A protein surface that mixes exposed tyrosines and methionines with lysines, arginines and small polar groups poses a double problem: a binder has to cover the greasy parts while compensating any polar group that it cuts off from water. This site on the SufBD protein from Eubacteriales presented such a mixture to an 84-residue minibinder.

Target sequence: MEHEQIAAQVKKLTGKNNDAAYAALCTLEAESEASAAVCVFWDAFAAMLDDKRTYVRMRGMVLLACNAQWAGPEQVMEMLERYLAHITDEKAAAARWCVQRLPQFAAACPGCFPRARQALLCADLSRYSESMASLLERDIRAALKRLPEK

Starting binder: SKEKKKELKKEFIKVAKKIIKENPEEIEKLLKSGLSLSKLVKLAFKDYSELVNEIKAEDEDMFNELIYDFYELILEHQVKAEKQ

A model of the two together, with the target as the first chain:
Amino acid sequence: MEHEQIAAQVKKLTGKNNDAAYAALCTLEAESEASAAVCVFWDAFAAMLDDKRTYVRMRGMVLLACNAQWAGPEQVMEMLERYLAHITDEKAAAARWCVQRLPQFAAACPGCFPRARQALLCADLSRYSESMASLLERDIRAALKRLPEK
Amino acid sequence: SKEKKKELKKEFIKVAKKIIKENPEEIEKLLKSGLSLSKLVKLAFKDYSELVNEIKAEDEDMFNELIYDFYELILEHQVKAEKQ
């Protein structure tokens, strides 16, 4: 995709049309697998992580994770604490996506693994219902297997 | 208004819990079908379209957040059923 086409899709991610935003997310994720062209919008995805809308934060998590390979270890390290904060996102659905994508996000920066593992192990899940906390615990165990100590 | 939004949220959650309790197998089939959460809400709330339309008209961003509240309620019900 050309830069202008990518920019048009990125604008849809924060728009009011949820179906268009979901389609844009799928398109941008696929393009991010193929090239670094989407990664030029890294700062836009980082800003989405702070949005009060749950679905916007979740889309930001996905696009940061799939573009981490292009952003490189320094940018991943700079984003690390902001990303990790969402392990206990106020919405359980967003917390689950954060945890599930964390290994992909951190893979571009192996030096981040000890901090990422610490954040998962020390996560305070008391804000969630017992049922949602149990699902998050399953996600955390799966993510830890993908973040080896070495 | 703020008060109207609060009442619509309460009604949505009340109806959501009723739908899940009364139709657990239908909800499970919808969840496994791979539909987007937006489409899942449309199908699950088919008999409550006036409520859904009123929420969307009042605040579409609020409706989009309630979609995730419904999804969490479904997951909570499924986890409880696994433990029974």
């Amino acid at each position: 995709m050309e830069h202008e086409q990518i920019a048009a899709q990125v604008k849809k991610l924060t728009g009011k049309n949820n179906d268009a935003a979901y389609a844009a997310l799928c398109t941008l994720e696929a393009e991010s697998e193929a090239s670094a062209a989407v990664c030029v919008f890294w700062d836009a995805f980082a800003a989405m992580l702070d949005d009060k809308r749950t679905y916007v934060r979740m889309r930001g998590m996905v696009l940061l994770a799939c573009n981490a390979q292009w952003a490189g270890p320094e940018q991943v390290m700079e984003m690390l604490e902001r990303y990790l904060a969402h392990i206990t996102d106020e919405k359980a659905a967003a917390a689950r996506w954060c945890v599930q994508r964390l290994p992909q996000f951190a893979a571009a920066c192996p030096g981040c693994f000890p901090r990422a593992r610490q954040a998962l192990l020390c996560a305070d899940l008391s804000r969630y219902s017992e049922s949602m906390a149990s699902l998050l615990e399953r996600d955390i165990r799966a993510a830890l297997k993908r973040l080896p100590e070495k | 208004s703020k008060e109207k939004k609060k009442e619509l949220k309460k009604e949505f959650i009340k109806v959501a819990k009723k739908i899940i309790k009364e139709n657990p197998e239908e909800i499970e089939k919808l969840l496994k079908s791979g539909l987007s959460l937006s489409k899942l809400v449309k199908l699950a709330f088919k008999d409550y379209s006036e409520l859904v339309n009123e929420i969307k008209a009042e605040d579409e961003d609020m409706f989009n957040e309630l979609i995730y509240d419904f999804y969490e309620l479904i997951l909570e019900h499924q986890v409880k059923a696994e433990k029974q």

All structures and binding outcomes here came from computation, not measurement. Each round changed the running best, initially the starting binder, and was compared with it.

Round 1 put methionine in place of Val79, in the binder's fifth helix. The starting binder could not be placed reliably on the target, so the valine's contacts were unknown. The variant was predicted to bind more weakly. Its placement was also uncertain, leaving no structural explanation.

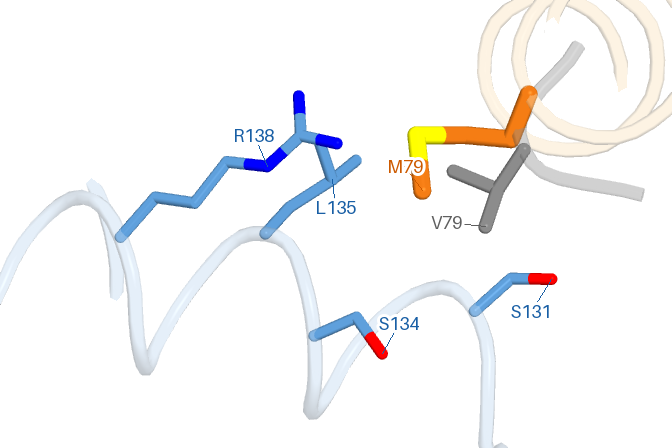
Methionine (orange) in place of Val79 (gray), with target Ser131, Ser134, Leu135 and Arg138 in blue. Only one of the repeated predictions is pictured each time, with dashes for its possible hydrogen bonds; only those that persist from model to model count as bonds in the text.

Round 2 tried valine in place of Tyr68, in the same helix, whose partners were likewise unknown. This design was predicted to bind far more tightly and became the running best. It now had a defined position, with the valine against target Thr54 and Tyr55. The smaller side chain probably let the helix settle closer.

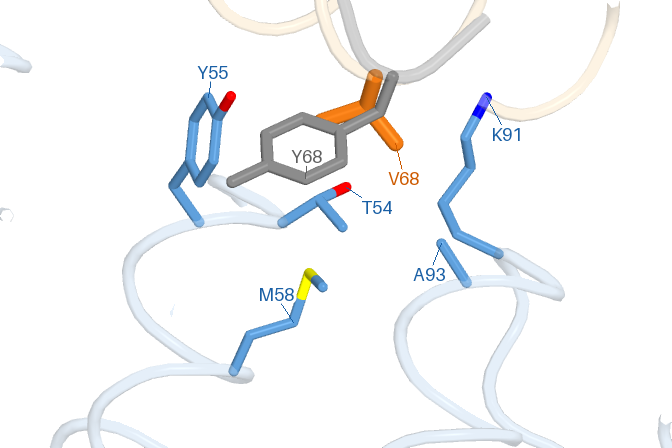
Valine in place of Tyr68, with target Thr54, Tyr55 and Met58.

Round 3 put glutamine in place of Ser38, a third-helix residue that grazed target Asn18, Asp19 and Tyr55. Predicted binding was essentially unchanged, and serine stayed. Glutamine only skimmed the same residues, apparently gaining little from its length.

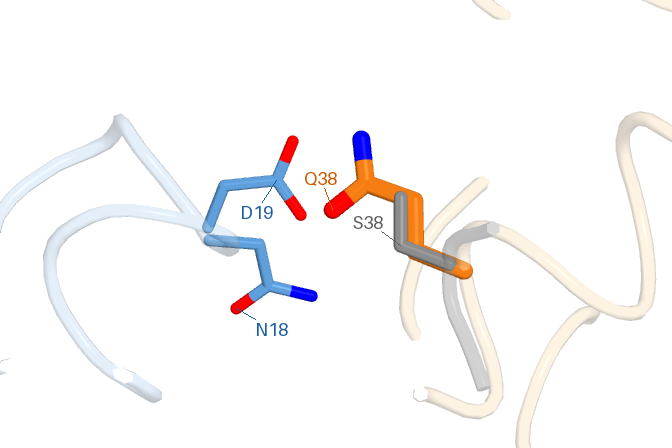
Glutamine in place of Ser38, with target Asn18 and Asp19.

Round 4 tested tryptophan in place of Val68, which rested on target Thr54 and Tyr55. The design was predicted to bind far more weakly. The ring additionally reached target Met58, Lys91 and Ala93, but binder Ser36 and Leu37 lost their packing, suggesting that its bulk shifted the binder.

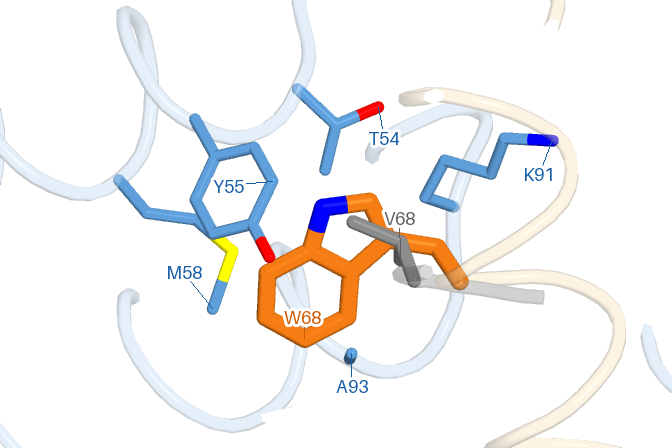
Tryptophan in place of Val68, with target Thr54, Tyr55, Met58, Lys91 and Ala93.

Round 5 combined histidine in place of Ser36, glutamine in place of Ser38 and aspartate in place of Glu72. Ser36, in a binder loop, touched target Tyr22, while fifth-helix Glu72 hydrogen-bonded to the backbone of target Ala92 and Ala93. The combination was predicted to bind much more weakly. Aspartate lost those bonds and lay against target Met132. Its shorter reach was a plausible cause, though not an isolated one.

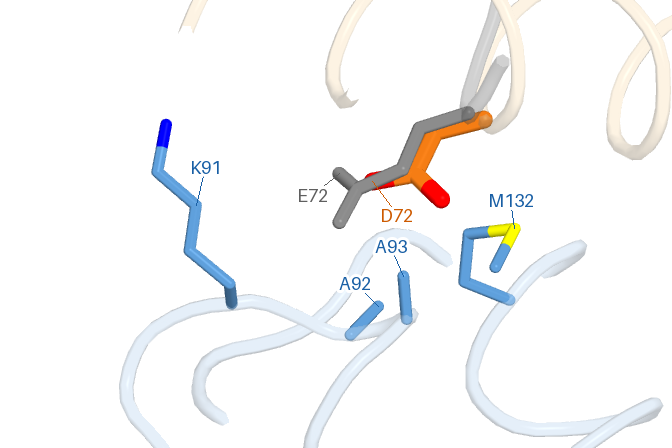
Aspartate in place of Glu72, with target Ala92, Ala93 and Met132.

Round 6 put serine in place of Glu65, a fifth-helix residue hydrogen-bonded to both the backbone and side chain of target Thr54. Predicted binding fell sharply. Serine merely brushed target Lys91 and was probably too short to make either bond.

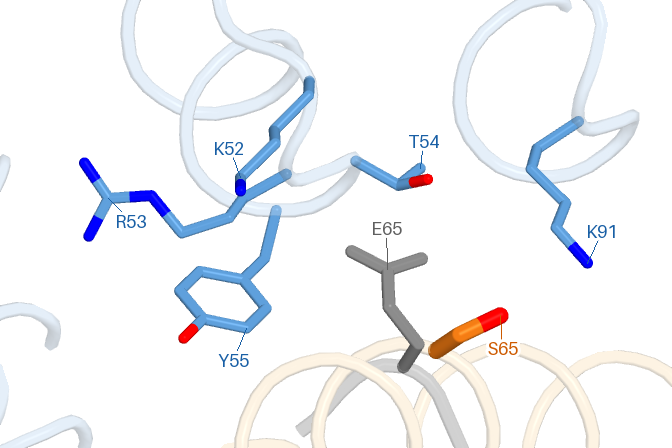
Serine in place of Glu65, with target Thr54 and Lys91.

Round 7 tried tyrosine in place of Glu65, that same partner of target Thr54. The variant was predicted to bind far more weakly and no longer had a reliable placement. A bulky, neutral ring presumably could not stand in for the carboxylate.

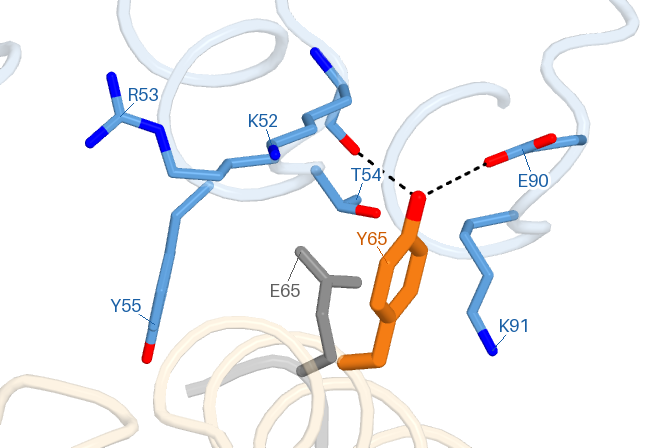
Tyrosine in place of Glu65, with target Arg53, Thr54 and Tyr55.

Round 8 brought histidine in place of Ser36, aspartate in place of Asn53 and methionine in place of Val79. The serine touched target Tyr22, the fourth-helix asparagine had no lasting partner, and the valine met target Ser131 and Leu135. Predicted binding stayed about level, so none was kept. Histidine and methionine preserved the old contacts, and methionine added target Ser134 without evident benefit.

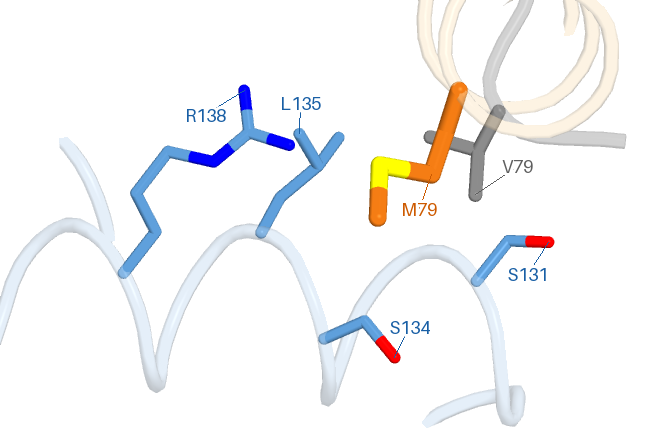
Methionine in place of Val79, with target Ser131, Ser134 and Leu135.

Round 9 put leucine in place of Lys42, a third-helix residue without a consistent target contact. The result was predicted to bind more weakly. Leucine found no partner either, while binder Ser36 and Tyr71 lost packing, so the effect may have been indirect.

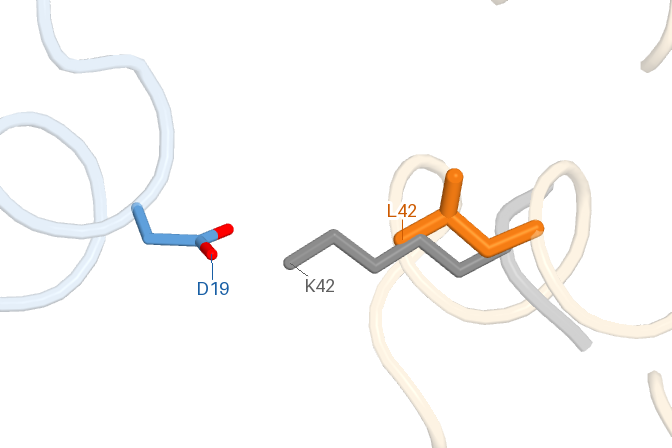
Leucine in place of Lys42, with target Asp19.

Round 10 combined histidine in place of Ser36, serine in place of Leu37 and tyrosine in place of His77. The old serine touched target Tyr22, the third-helix leucine lay on target Tyr55, and binder position 77 had no regular partner. The design was predicted to bind more tightly and became the running best. The new histidine made a backbone hydrogen bond to target Tyr55, serine grazed target Asp19 and Tyr55, and tyrosine stayed unengaged. The loop may have seated better, but no single change could be credited.

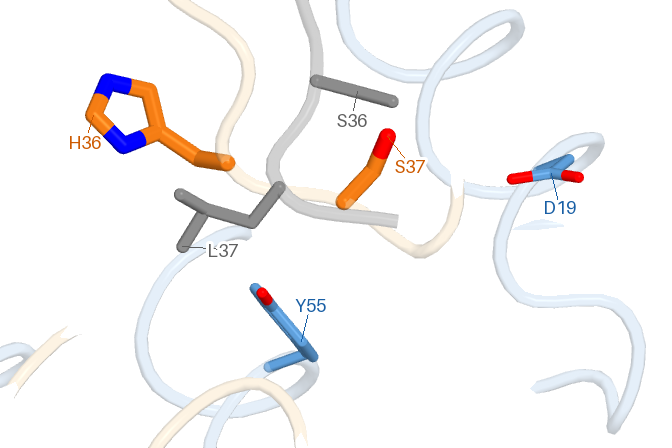
Histidine in place of Ser36 and serine in place of Leu37, with the old binder overlaid on the new pose beside target Asp19 and Tyr55.

Round 11 tested asparagine in place of Lys83, which formed a salt bridge from the fifth helix's end to target Glu130. This variant was predicted to bind more tightly and was carried forward. Asparagine made no lasting contact, so the contacts did not explain the gain.

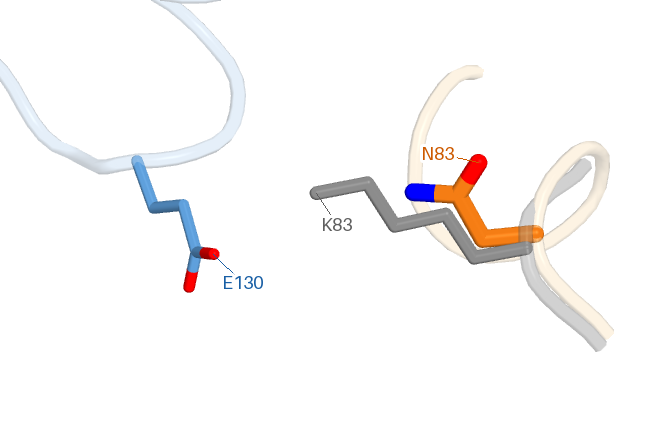
Asparagine in place of Lys83, with target Glu130.

Round 12 put histidine in place of Glu60, threonine in place of Asp61 and lysine in place of Glu76, all in the fifth helix. The originals respectively grazed target Lys16, leaned on target Arg53 and hydrogen-bonded to target Ser129. The trio was predicted to bind far more weakly. Histidine gained a bond to the backbone of target Lys16 and threonine kept its partner, but lysine lost the bond to target Ser129. That loss, or removing three acids facing a basic site, may have been responsible.

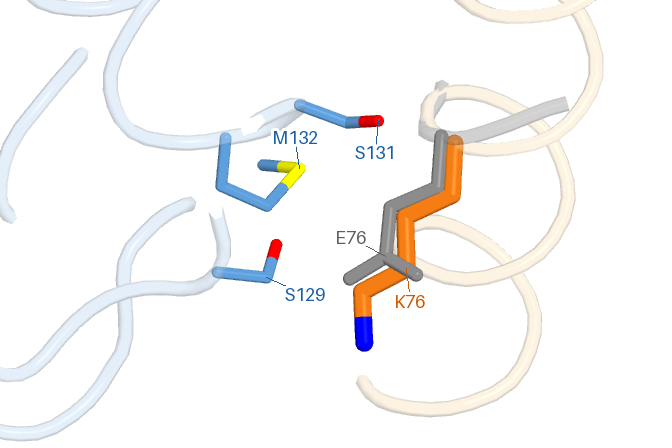
Lysine in place of Glu76, with target Ser129, Ser131 and Met132.

Round 13 tried phenylalanine in place of Glu76, which bonded to target Ser129 and lay against Ser131 and Met132. Much weaker binding was predicted. The ring retained only target Ser131, suggesting that hydrophobic bulk could not replace the hydrogen bond.

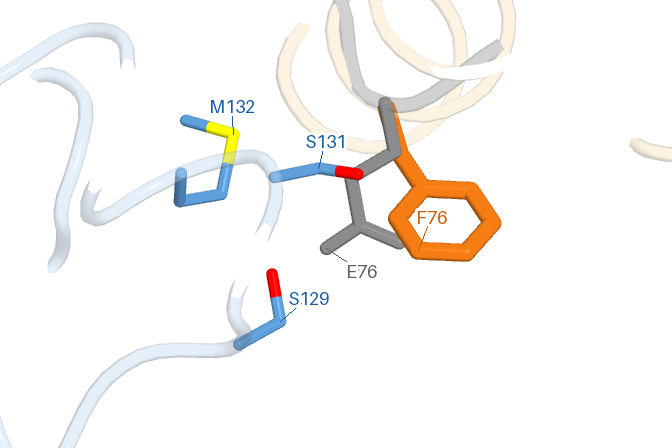
Phenylalanine in place of Glu76, with target Ser129, Ser131 and Met132.

Round 14 put glutamine in place of Glu65, still doubly bonded to target Thr54. The design was predicted to bind far more weakly. Glutamine kept the side-chain bond but lost the backbone one. Since the two residues are nearly the same size, the carboxylate's charge and paired acceptor oxygens probably mattered.

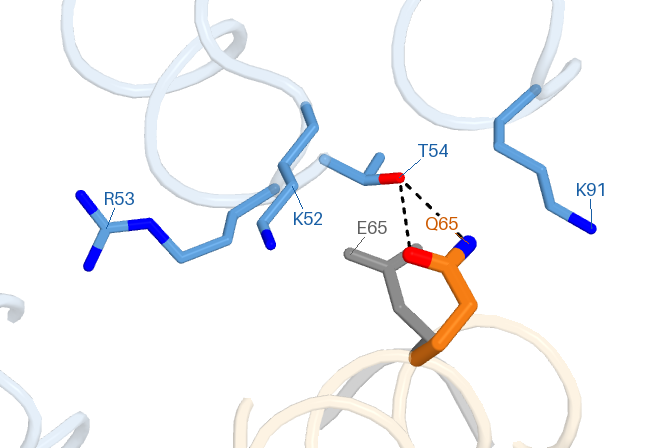
Glutamine in place of Glu65, with target Lys52, Arg53, Thr54 and Lys91.

Round 15 tested tyrosine in place of Ser37, which lightly touched target Asn18, Asp19 and Tyr55. The variant was predicted to bind more weakly, although the ring met target Tyr55 and hydrogen-bonded to target Trp97. Accommodating a large residue may have cost more than those contacts returned.

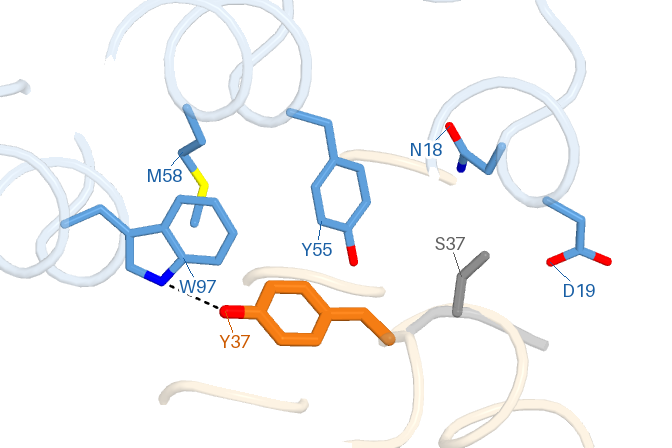
Tyrosine in place of Ser37, with target Asp19, Tyr55 and Trp97.

Round 16 put asparagine in place of Glu72, which held the backbone of target Ala92 and Ala93. Predicted binding dropped steeply. Asparagine made only glancing contacts and neither hydrogen bond. Like aspartate, it seemed too short.

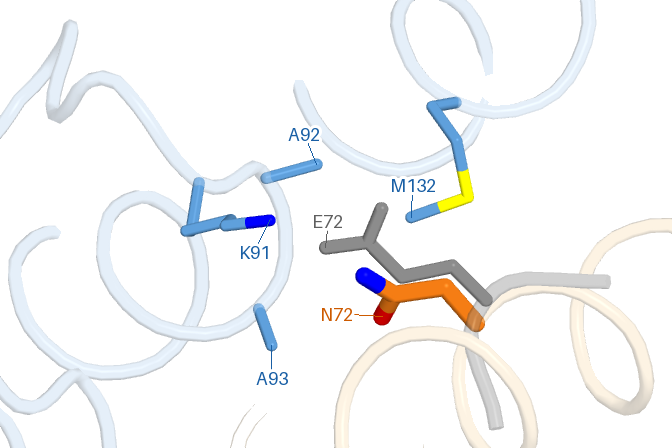
Asparagine in place of Glu72, with target Ala92, Ala93 and Met132.

Round 17 tried methionine in place of Val68, then nestled against target Thr54, Tyr55 and Lys91. This design was predicted to bind more weakly. Methionine traded target Lys91 for Met58 and Ala93 but, like tyrosine and tryptophan, was probably too large for the space.

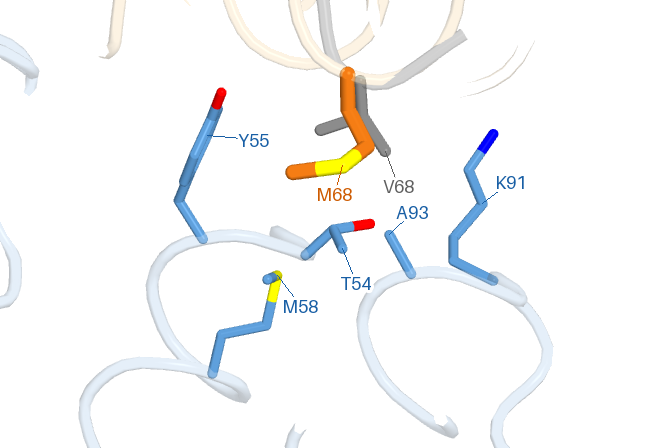
Methionine in place of Val68, with target Thr54, Tyr55, Met58, Lys91 and Ala93.

Round 18 combined phenylalanine in place of Leu75, aspartate in place of Glu76 and methionine in place of Val79. Together the originals covered target Ser131, Met132 and Leu135, with glutamate bonding to target Ser129. The combination was predicted to bind far more weakly. Phenylalanine and aspartate both lacked contact with target Met132, the hydrogen bond moved to target Ser131, and methionine reached target Arg138. A poorer fit on this patch seemed likely, but the three effects could not be separated.

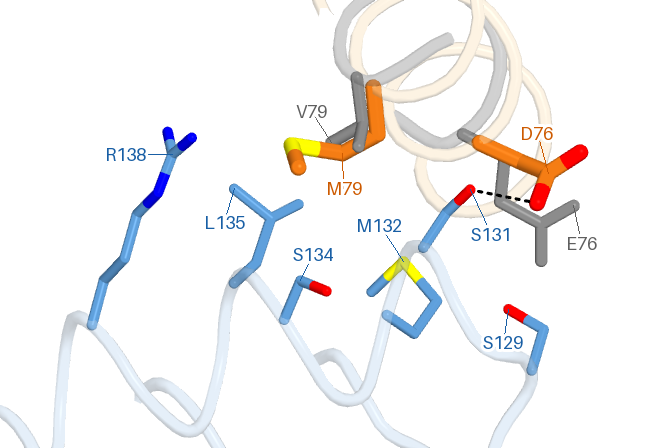
Methionine in place of Val79 and aspartate in place of Glu76, with target Ser129, Ser131, Met132, Leu135 and Arg138.

The best design overall came from round 11 and carried His36, Ser37, Val68, Tyr77 and Asn83. It had a confidently modelled interface and was predicted to bind far more tightly than the start.

Final binder: SKEKKKELKKEFIKVAKKIIKENPEEIEKLLKSGLHSSKLVKLAFKDYSELVNEIKAEDEDMFNELIVDFYELILEYQVKAENQ

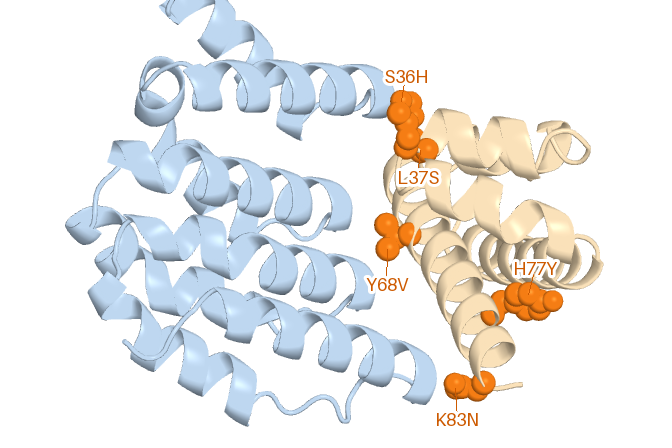
The final complex, with the target pale blue, the binder pale orange and side chains that differ from the start as orange spheres.

The predictions favored an interface carried by the binder's fifth helix, with compact valine at 68 against target Thr54 and Tyr55, and three glutamates as hydrogen-bond acceptors: 65 for target Thr54, 72 for the backbone of target Ala92 and Ala93, and 76 for target Ser129. Binder Leu75 and Val79 covered the patch around target Met132 and Leu135. Binder Asp69 and Glu82, never varied, paired with target Lys91 and Arg138. Binder Leu35 and His36 met target Tyr55 and Tyr22, with a small residue apparently preferred at 37.

The predictions disfavored larger side chains at binder position 68, tyrosine at 37, leucine at 42 and every tested design that replaced one of the three glutamates. Fit and well-placed carboxylates appeared to matter more than touching additional target residues.